# A nanobody against a Vibrio lipoprotein

A proline sits in a short loop between a helix and a strand of the target, a lipoprotein from Vibrio. Its ring offers a small nonpolar surface among polar side chains and backbone groups. The binder facing this site is a nanobody, a single antibody domain with three variable loops, CDR1 to CDR3. All structures and binding outcomes here are computed, and none has been tested by experiment.

Target sequence: MDRPMKARFLLLLLVLAGCSDIVQSHYDNYQQAQADQLFERGWLPDVLPVSTTQIEVANDLDSNTSQGSFVIAEKEIAQFLSQLQPLETANQYRFESDNSVWIFTLEEAGKVRYQLSEYHSEMK

Starting nanobody: QVQLQESGGGLVQAGGSLRLSCAASGSDLSTLIATWYRQAPGKQREWVATMLPDGSIKYASSVEGRFTLSRDNAKNTVYLQMNSLKPEDTAVYYCNLNTSSGSYWGQGTQVTVSS

Predicted structure:
Amino acid sequence: MDRPMKARFLLLLLVLAGCSDIVQSHYDNYQQAQADQLFERGWLPDVLPVSTTQIEVANDLDSNTSQGSFVIAEKEIAQFLSQLQPLETANQYRFESDNSVWIFTLEEAGKVRYQLSEYHSEMK
Amino acid sequence: QVQLQESGGGLVQAGGSLRLSCAASGSDLSTLIATWYRQAPGKQREWVATMLPDGSIKYASSVEGRFTLSRDNAKNTVYLQMNSLKPEDTAVYYCNLNTSSGSYWGQGTQVTVSS
Repeated sequence: MDRPMKARFLLLLLVLAGCSDIVQSHYDNYQQAQADQLFERGWLPDVLPVSTTQIEVANDLDSNTSQGSFVIAEKEIAQFLSQLQPLETANQYRFESDNSVWIFTLEEAGKVRYQLSEYHSEMK
Repeated sequence: QVQLQESGGGLVQAGGSLRLSCAASGSDLSTLIATWYRQAPGKQREWVATMLPDGSIKYASSVEGRFTLSRDNAKNTVYLQMNSLKPEDTAVYYCNLNTSSGSYWGQGTQVTVSS
């Protein structure tokens, strides 16, 4: 029984229309992230120490949001935090630039999680 | 809104001491990050020391053991005690307070260490 080409094309369109637009990236270190222009594109601000490692980024292109994590050496945590605004919630910090707002959550062993709630494409 | 007044800079001989003060006034001073930065002529701004909201303090390796950061809550003042000063400590020193409401900077105080 032959299936019509229109039915196969419709199935492909339905699958594509249902796909998530989440783009995930991993960088072993700061230099790899910089080479891929992560900070210039504005998904993370350029406030991370140059010794930062294990950078994970998940960009949701449908909602223009981003979230992820990275690892900072313990000796550099205070200098990193000195650029941020402390929130009333312990271990949470805010950074604002060009109408974008990042919330950073400091965890054990120098791990930092982040969330960007507003993305602005004119950031470089 | 927070306002800062820095003081305590000046000219001092190598090996001497100075105490910088950063007096804060305004609201929202209960949770803050207090930081001293410095900038020498022709150089980028350098991180010196930070006090975190839990009271823990970290220093740049270039000043650790010589500088002491402290706070007097009754006066809403943060201090940087600078001992064993060297000519390379010559810079404008800036106090920064980050609170949940914003980031606030003093105008800077000059420290000059002569040999």

Numbering is sequential along each chain and follows no antibody scheme. The target's proline is Pro86, in the loop from Leu84 to Leu87. A helix carrying Ala78 to Gln83 precedes it, and a strand from Tyr93 to Glu96 follows.

In the starting model, binder Ile33 lies against target Leu81, Pro86 and Tyr93. Binder Thr31 and Pro53 flank the proline, while Thr35, Tyr37, Trp47, Leu52 and Lys58 line the target's helix. From CDR3, Asn98 and Ser100 form hydrogen bonds to the target. Every swap is made in the binder, on the best design so far, called the current lead.

## Design 1: T35S+S103G

Computationally, the binder carrying T35S+S103G binds far less favorably than the current lead, the starting nanobody. Thr35 in CDR1 rests against target Ser82, and Ser103 in CDR3 grazes target Gln85. The swaps remove a methyl group from the first and the whole side chain from the second. Lost packing or a more flexible loop could explain why the model no longer places the binder reliably.

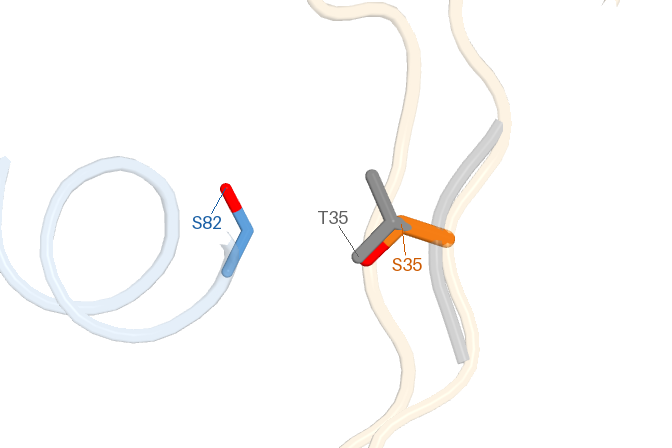
T35S beside target Ser82, overlaid on the lead's pose, with the old side chain gray, the new one orange and target residues blue. Dashes in these pictures mark polar contacts in a single prediction; some don't hold up in repeat predictions, and the text doesn't count them.

## Design 2: T31L+T50K

With T31L+T50K, the predicted hold on the target is much looser. Thr31 in CDR1 leans on target Pro86, and Thr50 in CDR2 sits just within reach of target Ala78 and Ser82. No dependable binding arrangement emerges afterward. Leucine may crowd the proline, or lysine may force a long, charged side chain against an uncharged stretch of helix.

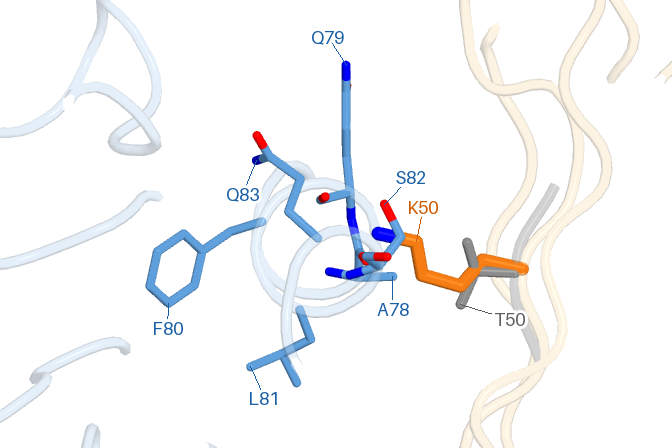
T50K overlaid on the lead's pose, beside target residues Ala78 to Gln83.

## Design 3: L32Y+T35S

Given L32Y+T35S, the binder is expected to engage the target far less readily. Leu32 in CDR1 only brushes target Pro86 before the bulkier tyrosine replaces it, and Thr35 again loses a methyl group beside target Ser82. The binder's position becomes uncertain. Both designs containing Ser35 share this result, which casts suspicion on that swap, though it never appears alone.

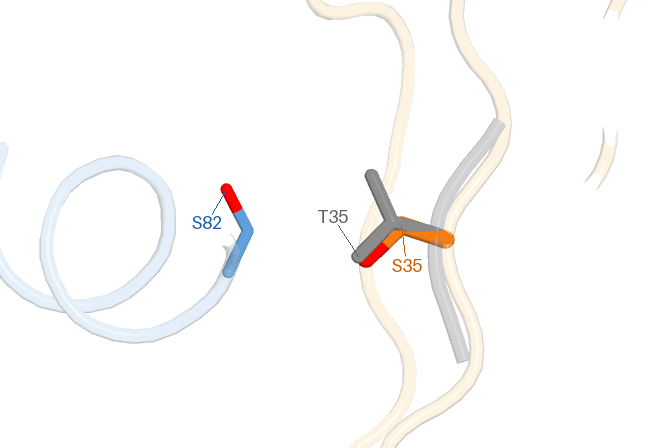
T35S and target Ser82, with the variant overlaid on the lead's pose.

## Design 4: L52I+S100G

For L52I+S100G, predicted binding deteriorates sharply relative to the current lead, and no clear pose survives. Leu52 in CDR2 nestles against target Leu81, a fit that isoleucine's earlier branch could disturb. Ser100 in CDR3 bonds to target Arg94 through its own backbone. Glycine retains those backbone atoms, but its flexibility may make them harder to hold in place.

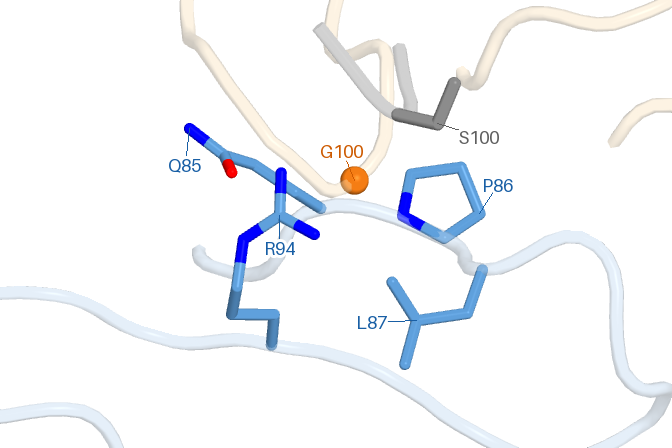
S100G overlaid on the lead's pose, near target Gln85, Pro86, Leu87 and Arg94.

## Design 5: T99V+G102V

The T99V+G102V variant probably binds much worse, according to the model, which cannot settle on a placement. In the lead's CDR3, Thr99 skims target Gln85 and Pro86, and Gly102 skims Gln85. Such light contacts explain little. Valine resembles threonine in shape, but in place of glycine it adds bulk and restricts the backbone, possibly distorting the loop.

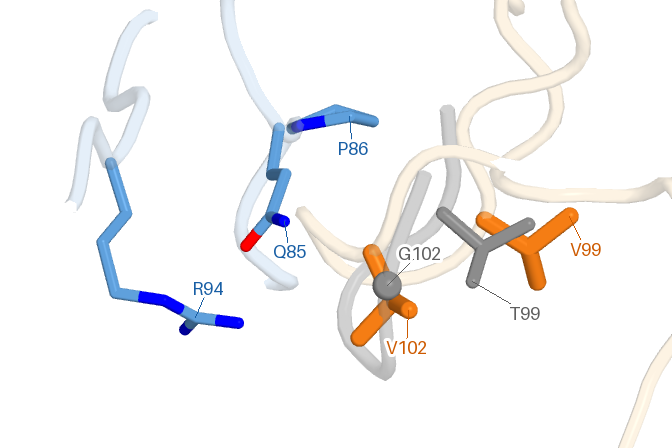
G102V and T99V overlaid on the lead's pose, near target Gln85, Pro86 and Arg94.

## Design 6: L52F+T99V

In the calculation, the binder carrying L52F+T99V compares unfavorably with the current lead. Where Leu52 meets target Leu81, Phe52 also reaches target Ser82 and Tyr93, while Val99 has no persistent contact with the target. The binder adopts a different pose, so the aromatic ring's wider reach may come at the expense of fit elsewhere.

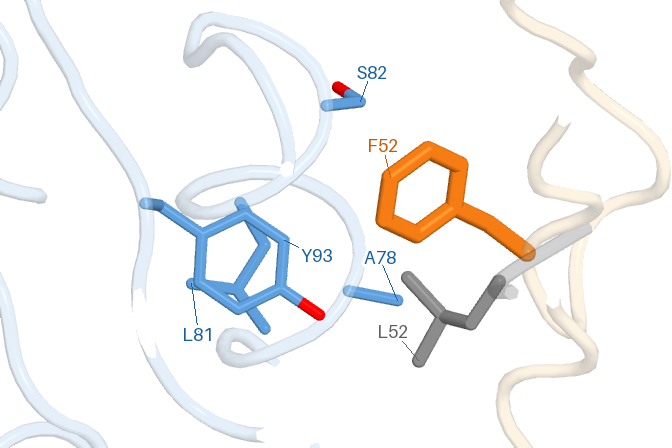
L52F among target Ala78, Leu81, Ser82 and Tyr93.

## Design 7: I33R+T35I

The swaps I33R+T35I greatly loosen the modeled grip and leave the pose unresolved. Ile33 in CDR1 covers the hydrophobic patch of target Leu81, Pro86 and Tyr93, where arginine would bring a charge with no acidic partner. Isoleucine at binder position 35 also adds bulk and removes a hydroxyl beside target Ser82. Either could be costly.

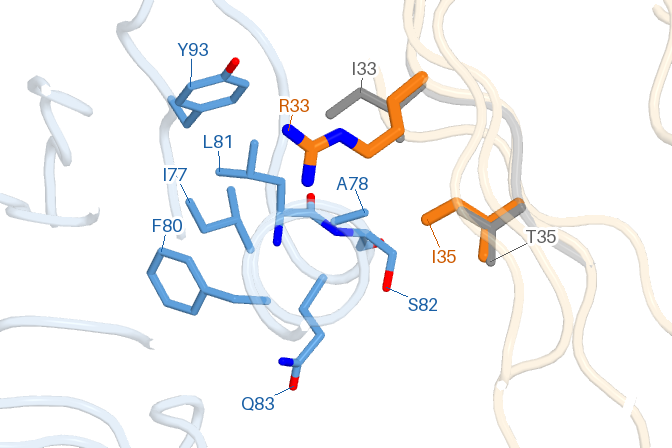
I33R and T35I overlaid on the lead's pose, near target Ala78, Leu81, Ser82 and Tyr93.

## Design 8: T99M+S103R

With T99M+S103R, the binder is predicted to bind the target more readily. Both CDR3 positions previously make only glancing contact. Now Met99 forms a backbone hydrogen bond to target Gln85, as does the unchanged Ser100. Arg103 lies along Gln85 and bonds to the backbone of target Gln83.

Arginine suits such a surface, with a long stem for packing and a tip that donates hydrogen bonds. Still, the gain belongs to the pair. Both swaps are carried forward, and this design becomes the current lead.

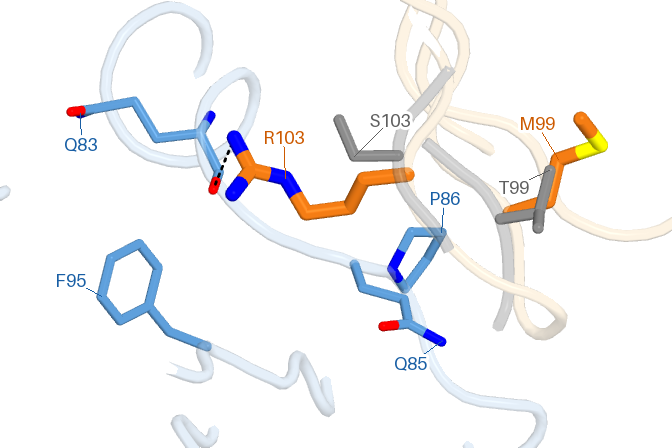
S103R and T99M with target Gln83, Gln85, Pro86 and Phe95.

## Design 9: I33T+P53A

For I33T+P53A, computed binding falls far below that of the current lead, with no trustworthy pose. Threonine puts a smaller, polar side chain where Ile33 covers target Leu81, Pro86 and Tyr93. Pro53 makes only faint contact with target Pro86 in this lead, but replacing its ring with alanine may relax CDR2.

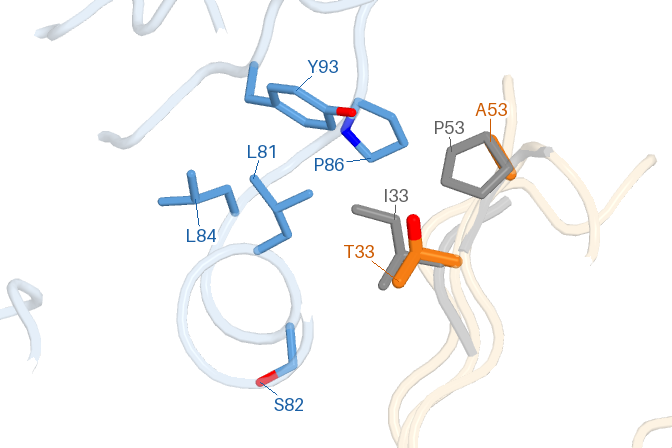
I33T and P53A overlaid on the lead's pose, near target Leu81, Ser82, Leu84, Pro86 and Tyr93.

## Design 10: P53V+R103L

The P53V+R103L variant is likely, by prediction, to bind much worse. Val53 meets target Pro86 more fully than the binder's proline does, and Leu103 keeps contact with target Gln85. Leucine's side chain cannot, however, replace arginine's hydrogen bond to the backbone of target Gln83. That loss may contribute, as may a less rigid CDR2.

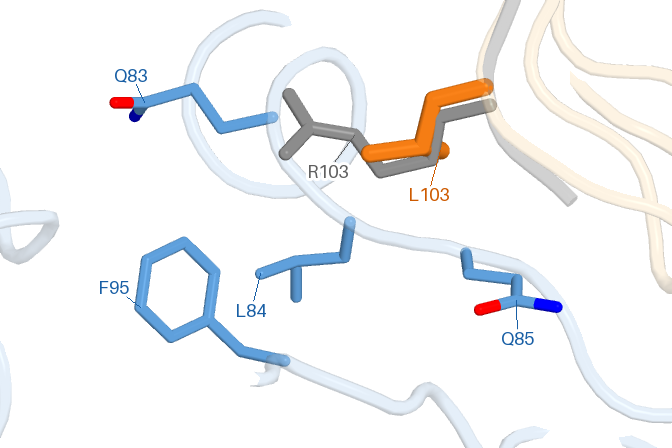
R103L with target Gln83, Leu84, Gln85 and Phe95.

## Design 11: N98G+G102K

Computationally, the binder carrying N98G+G102K fares far worse than the current lead and finds no definite seat. Asn98 in CDR3 hydrogen bonds to the backbone of target Ser82 and Leu84 and rests against Leu84. Its amide suits the exposed backbone at the end of a helix, and glycine offers no substitute. Lysine also puts a long side chain where Gly102 passes target Gln85.

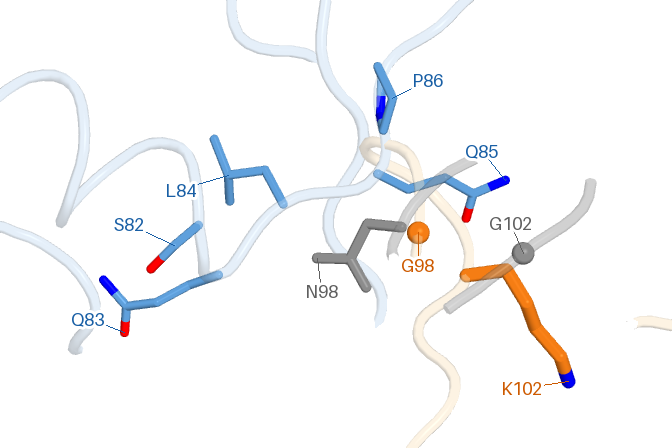
N98G and G102K overlaid on the lead's pose, beside target residues Ser82 to Pro86.

## Design 12: G102R+R103D

After G102R+R103D, the computed hold is much looser, and the pose is in doubt. An arginine now replaces the glycine beside target Gln85, but it need not point where Arg103 does. Asp103 is short and negatively charged, so it cannot donate arginine's hydrogen bond to the backbone of target Gln83.

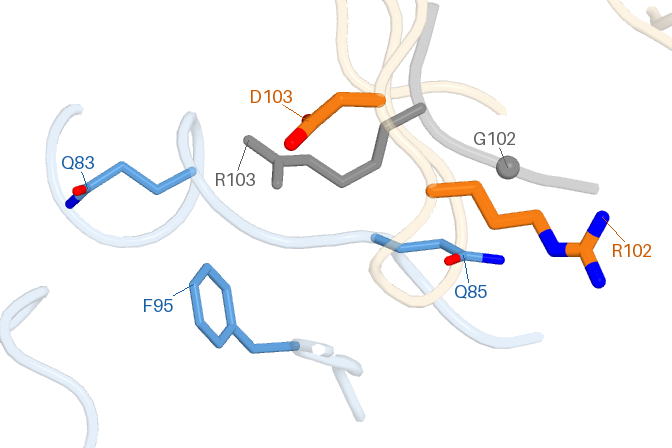
R103D and G102R overlaid on the lead's pose, near target Gln83, Gln85 and Phe95.

## Design 13: L52P+G102E

Carrying L52P+G102E, the binder is expected to bind far less readily and cannot be placed with confidence. In this lead, Leu52 touches target Ala78 and Leu81. Proline shortens that nonpolar reach and, directly before Pro53, may reshape CDR2. Glutamate meanwhile adds bulk and charge where Gly102 grazes target Gln85.

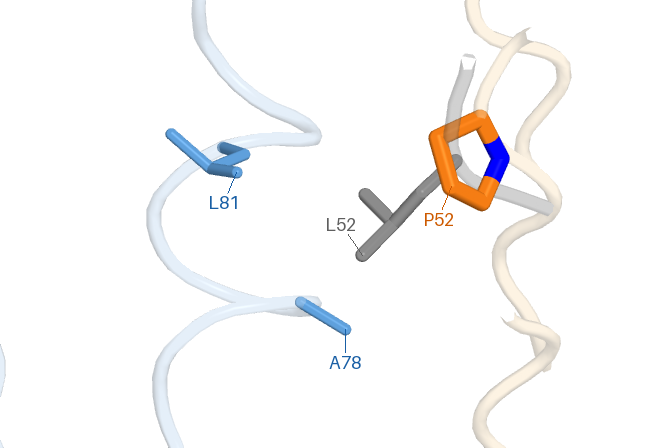
L52P overlaid on the lead's pose, beside target Ala78 and Leu81.

## Design 14: K58V+M99I

For K58V+M99I, predicted binding improves on the current lead. Val58 in CDR2 keeps lysine's contact with target Ala78, using a compact, uncharged side chain that suits alanine. Ile99 loses methionine's backbone bond and only skims target Gln85 and Pro86.

Other binder residues adjust. Pro53 closes onto target Pro86, and Ser100 shows its backbone bond to target Arg94 again. Arg103 gives up target Gln83, reaches Phe95 and bonds to the backbone of Glu96. The benefit may lie in this reseating, and neither swap can claim it alone. Both are carried forward in the new lead.

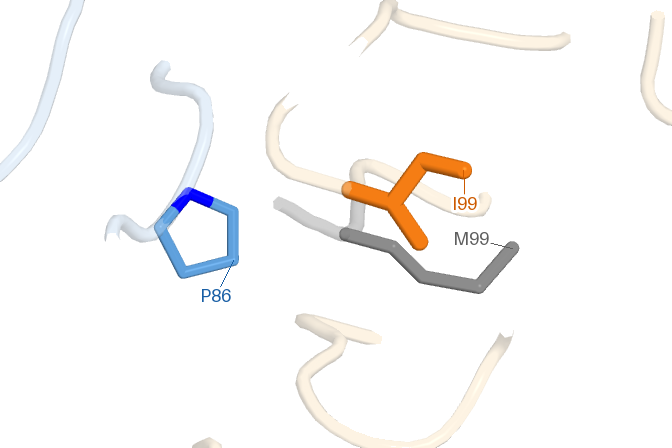
M99I beside target Pro86.

## Design 15: G102R+R103D

On this background, the G102R+R103D variant again probably binds much worse, and the model yields no reliable pose. The arginine being replaced now spans target Gln85 and Phe95 and bonds to the backbone of Glu96. Aspartate lacks that reach and may be repelled by the glutamate. Arg102 could also crowd target Gln85.

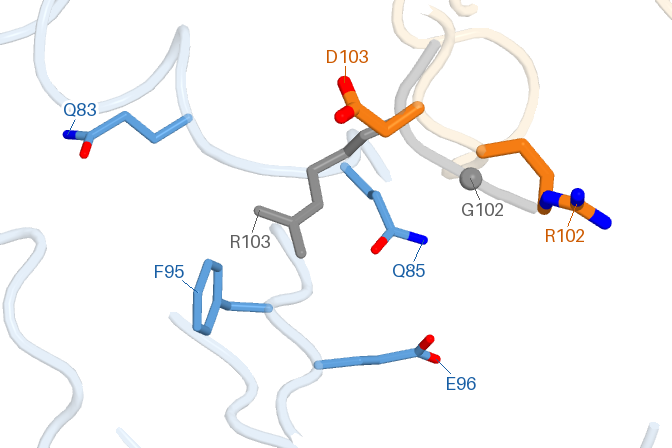
R103D and G102R overlaid on the lead's pose, near target Gln83, Gln85, Phe95 and Glu96.

## Design 16: I33T+N96L

In the model, the binder carrying I33T+N96L compares very unfavorably with the current lead, and its position is undetermined. Binder Asn96, at the base of CDR3, lightly touches target Ser82 before leucine removes its polar amide. Threonine again weakens the nonpolar cover over target Leu81, Pro86 and Tyr93. The recurring result with different partner swaps suggests that Ile33 matters.

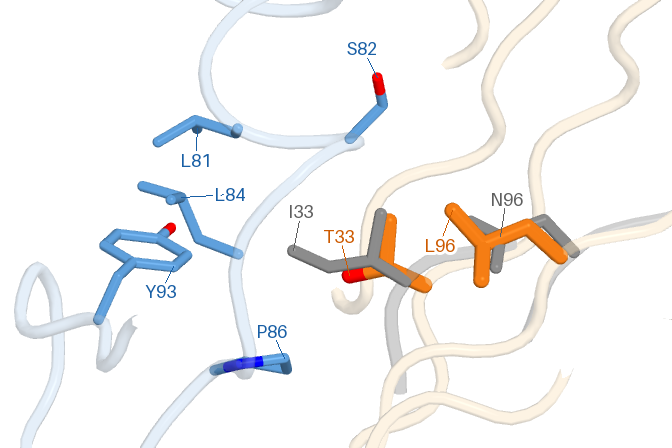
I33T and N96L overlaid on the lead's pose, near target Leu81, Ser82, Leu84, Pro86 and Tyr93.

## Design 17: G102V+R103N

With G102V+R103N, the predicted grip is far looser, and no convincing complex forms. Asparagine can donate hydrogen bonds, but is probably too short to follow Arg103 past target Gln85 and Phe95 to Glu96. Valine at binder position 102 may also strain the loop beside Gln85, as could any side chain tried in place of this glycine.

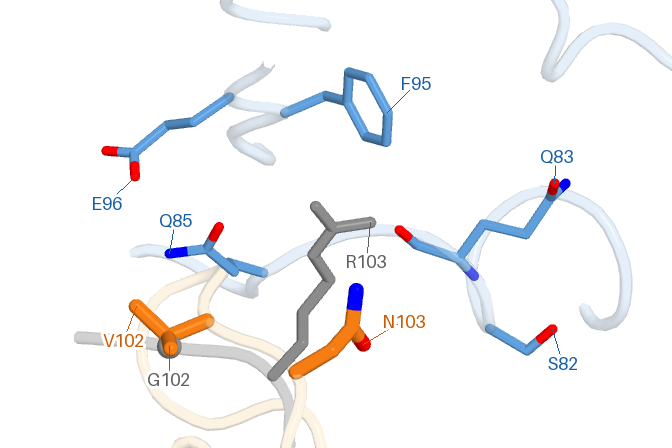
R103N and G102V overlaid on the lead's pose, near target Ser82, Gln83, Gln85, Phe95 and Glu96.

## Design 18: I99V+R103D

Given I99V+R103D, the binder is predicted to bind much less readily, again without a secure pose. Valine trims a side chain that only brushes target Gln85 and Pro86, while aspartate removes Arg103's means of reaching target Phe95 and Glu96. Gly102 is intact here, which strengthens the case against Asp103, although Val99 also appears only in designs that rank lower.

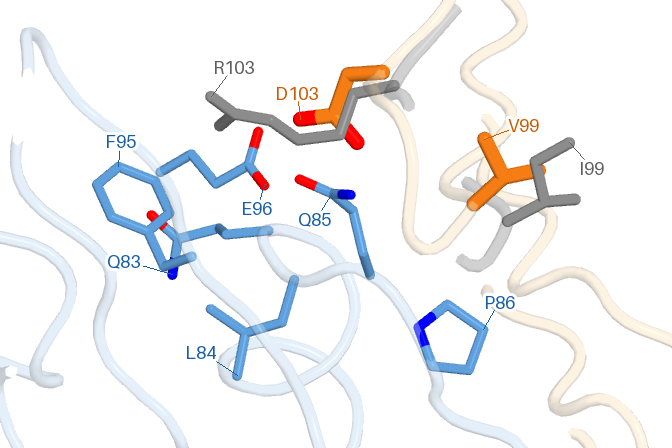
R103D and I99V overlaid on the lead's pose, near target Gln83 to Pro86, Phe95 and Glu96.

## Design 19: P53I+V58K

For P53I+V58K, modeled binding deteriorates relative to the current lead. Ile53 keeps the contact with target Pro86, the restored Lys58 still meets target Ala78, and Arg103 regains its bond to the backbone of target Gln83. These contacts do not explain the decline, and that bond evidently does not ensure a better prediction.

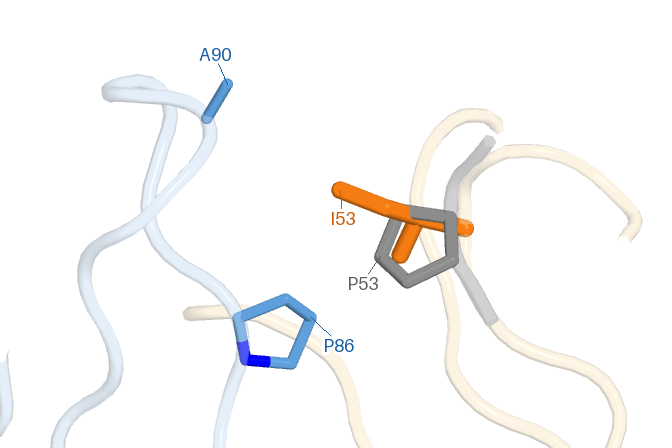
P53I with target Pro86 and Ala90.

## The final design

Design 14 is the best overall. It differs from the start by K58V+T99I+S103R, is predicted to bind far better, and has a confidently modeled interface.

Final nanobody: QVQLQESGGGLVQAGGSLRLSCAASGSDLSTLIATWYRQAPGKQREWVATMLPDGSIVYASSVEGRFTLSRDNAKNTVYLQMNSLKPEDTAVYYCNLNISSGRYWGQGTQVTVSS

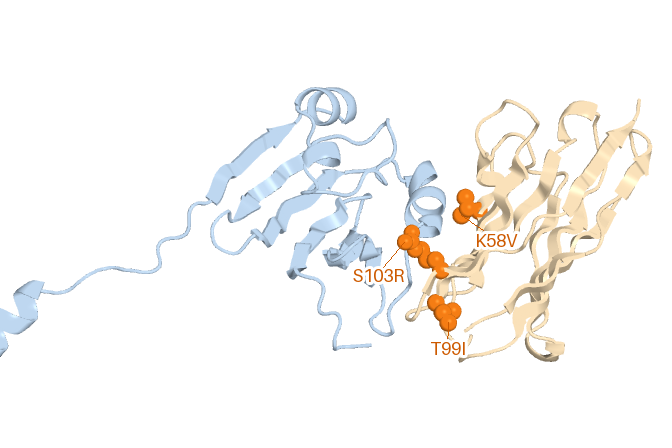
The final complex, with the target pale blue, the binder pale orange and the side chains that differ from the start as orange spheres.

## What this target wants from a binder

Because the swaps come in pairs, preferences at single positions remain inferences. The predictions favor nonpolar cover for target Leu81, Pro86 and Tyr93, supplied by binder Ile33 with Leu52, Pro53 and Thr31 around it. Along the target's helix, they favor Thr35 against Ser82 and a compact Val58 at Ala78. The binder's unaltered framework adds a hydrogen bond from Tyr37 to Ser82 and contact from Trp47 to Gln79.

The target's loop and strand call for well-placed hydrogen bonds. Binder Asn98 engages the backbone of Ser82 and Leu84, and the backbone of Ser100 engages Gln85 and Arg94. Position 103 favors arginine, long enough to cross target Gln85 and Phe95 and bond to the backbone of Glu96. Isoleucine or methionine at binder position 99 accompanies the predicted gains, with glycine retained at 102.

The predictions disfavor designs with polar or charged residues at binder position 33, a reshaped Leu52 or Pro53, glycine at 98 or 100, a side chain added at 102, or a shorter or acidic residue at 103.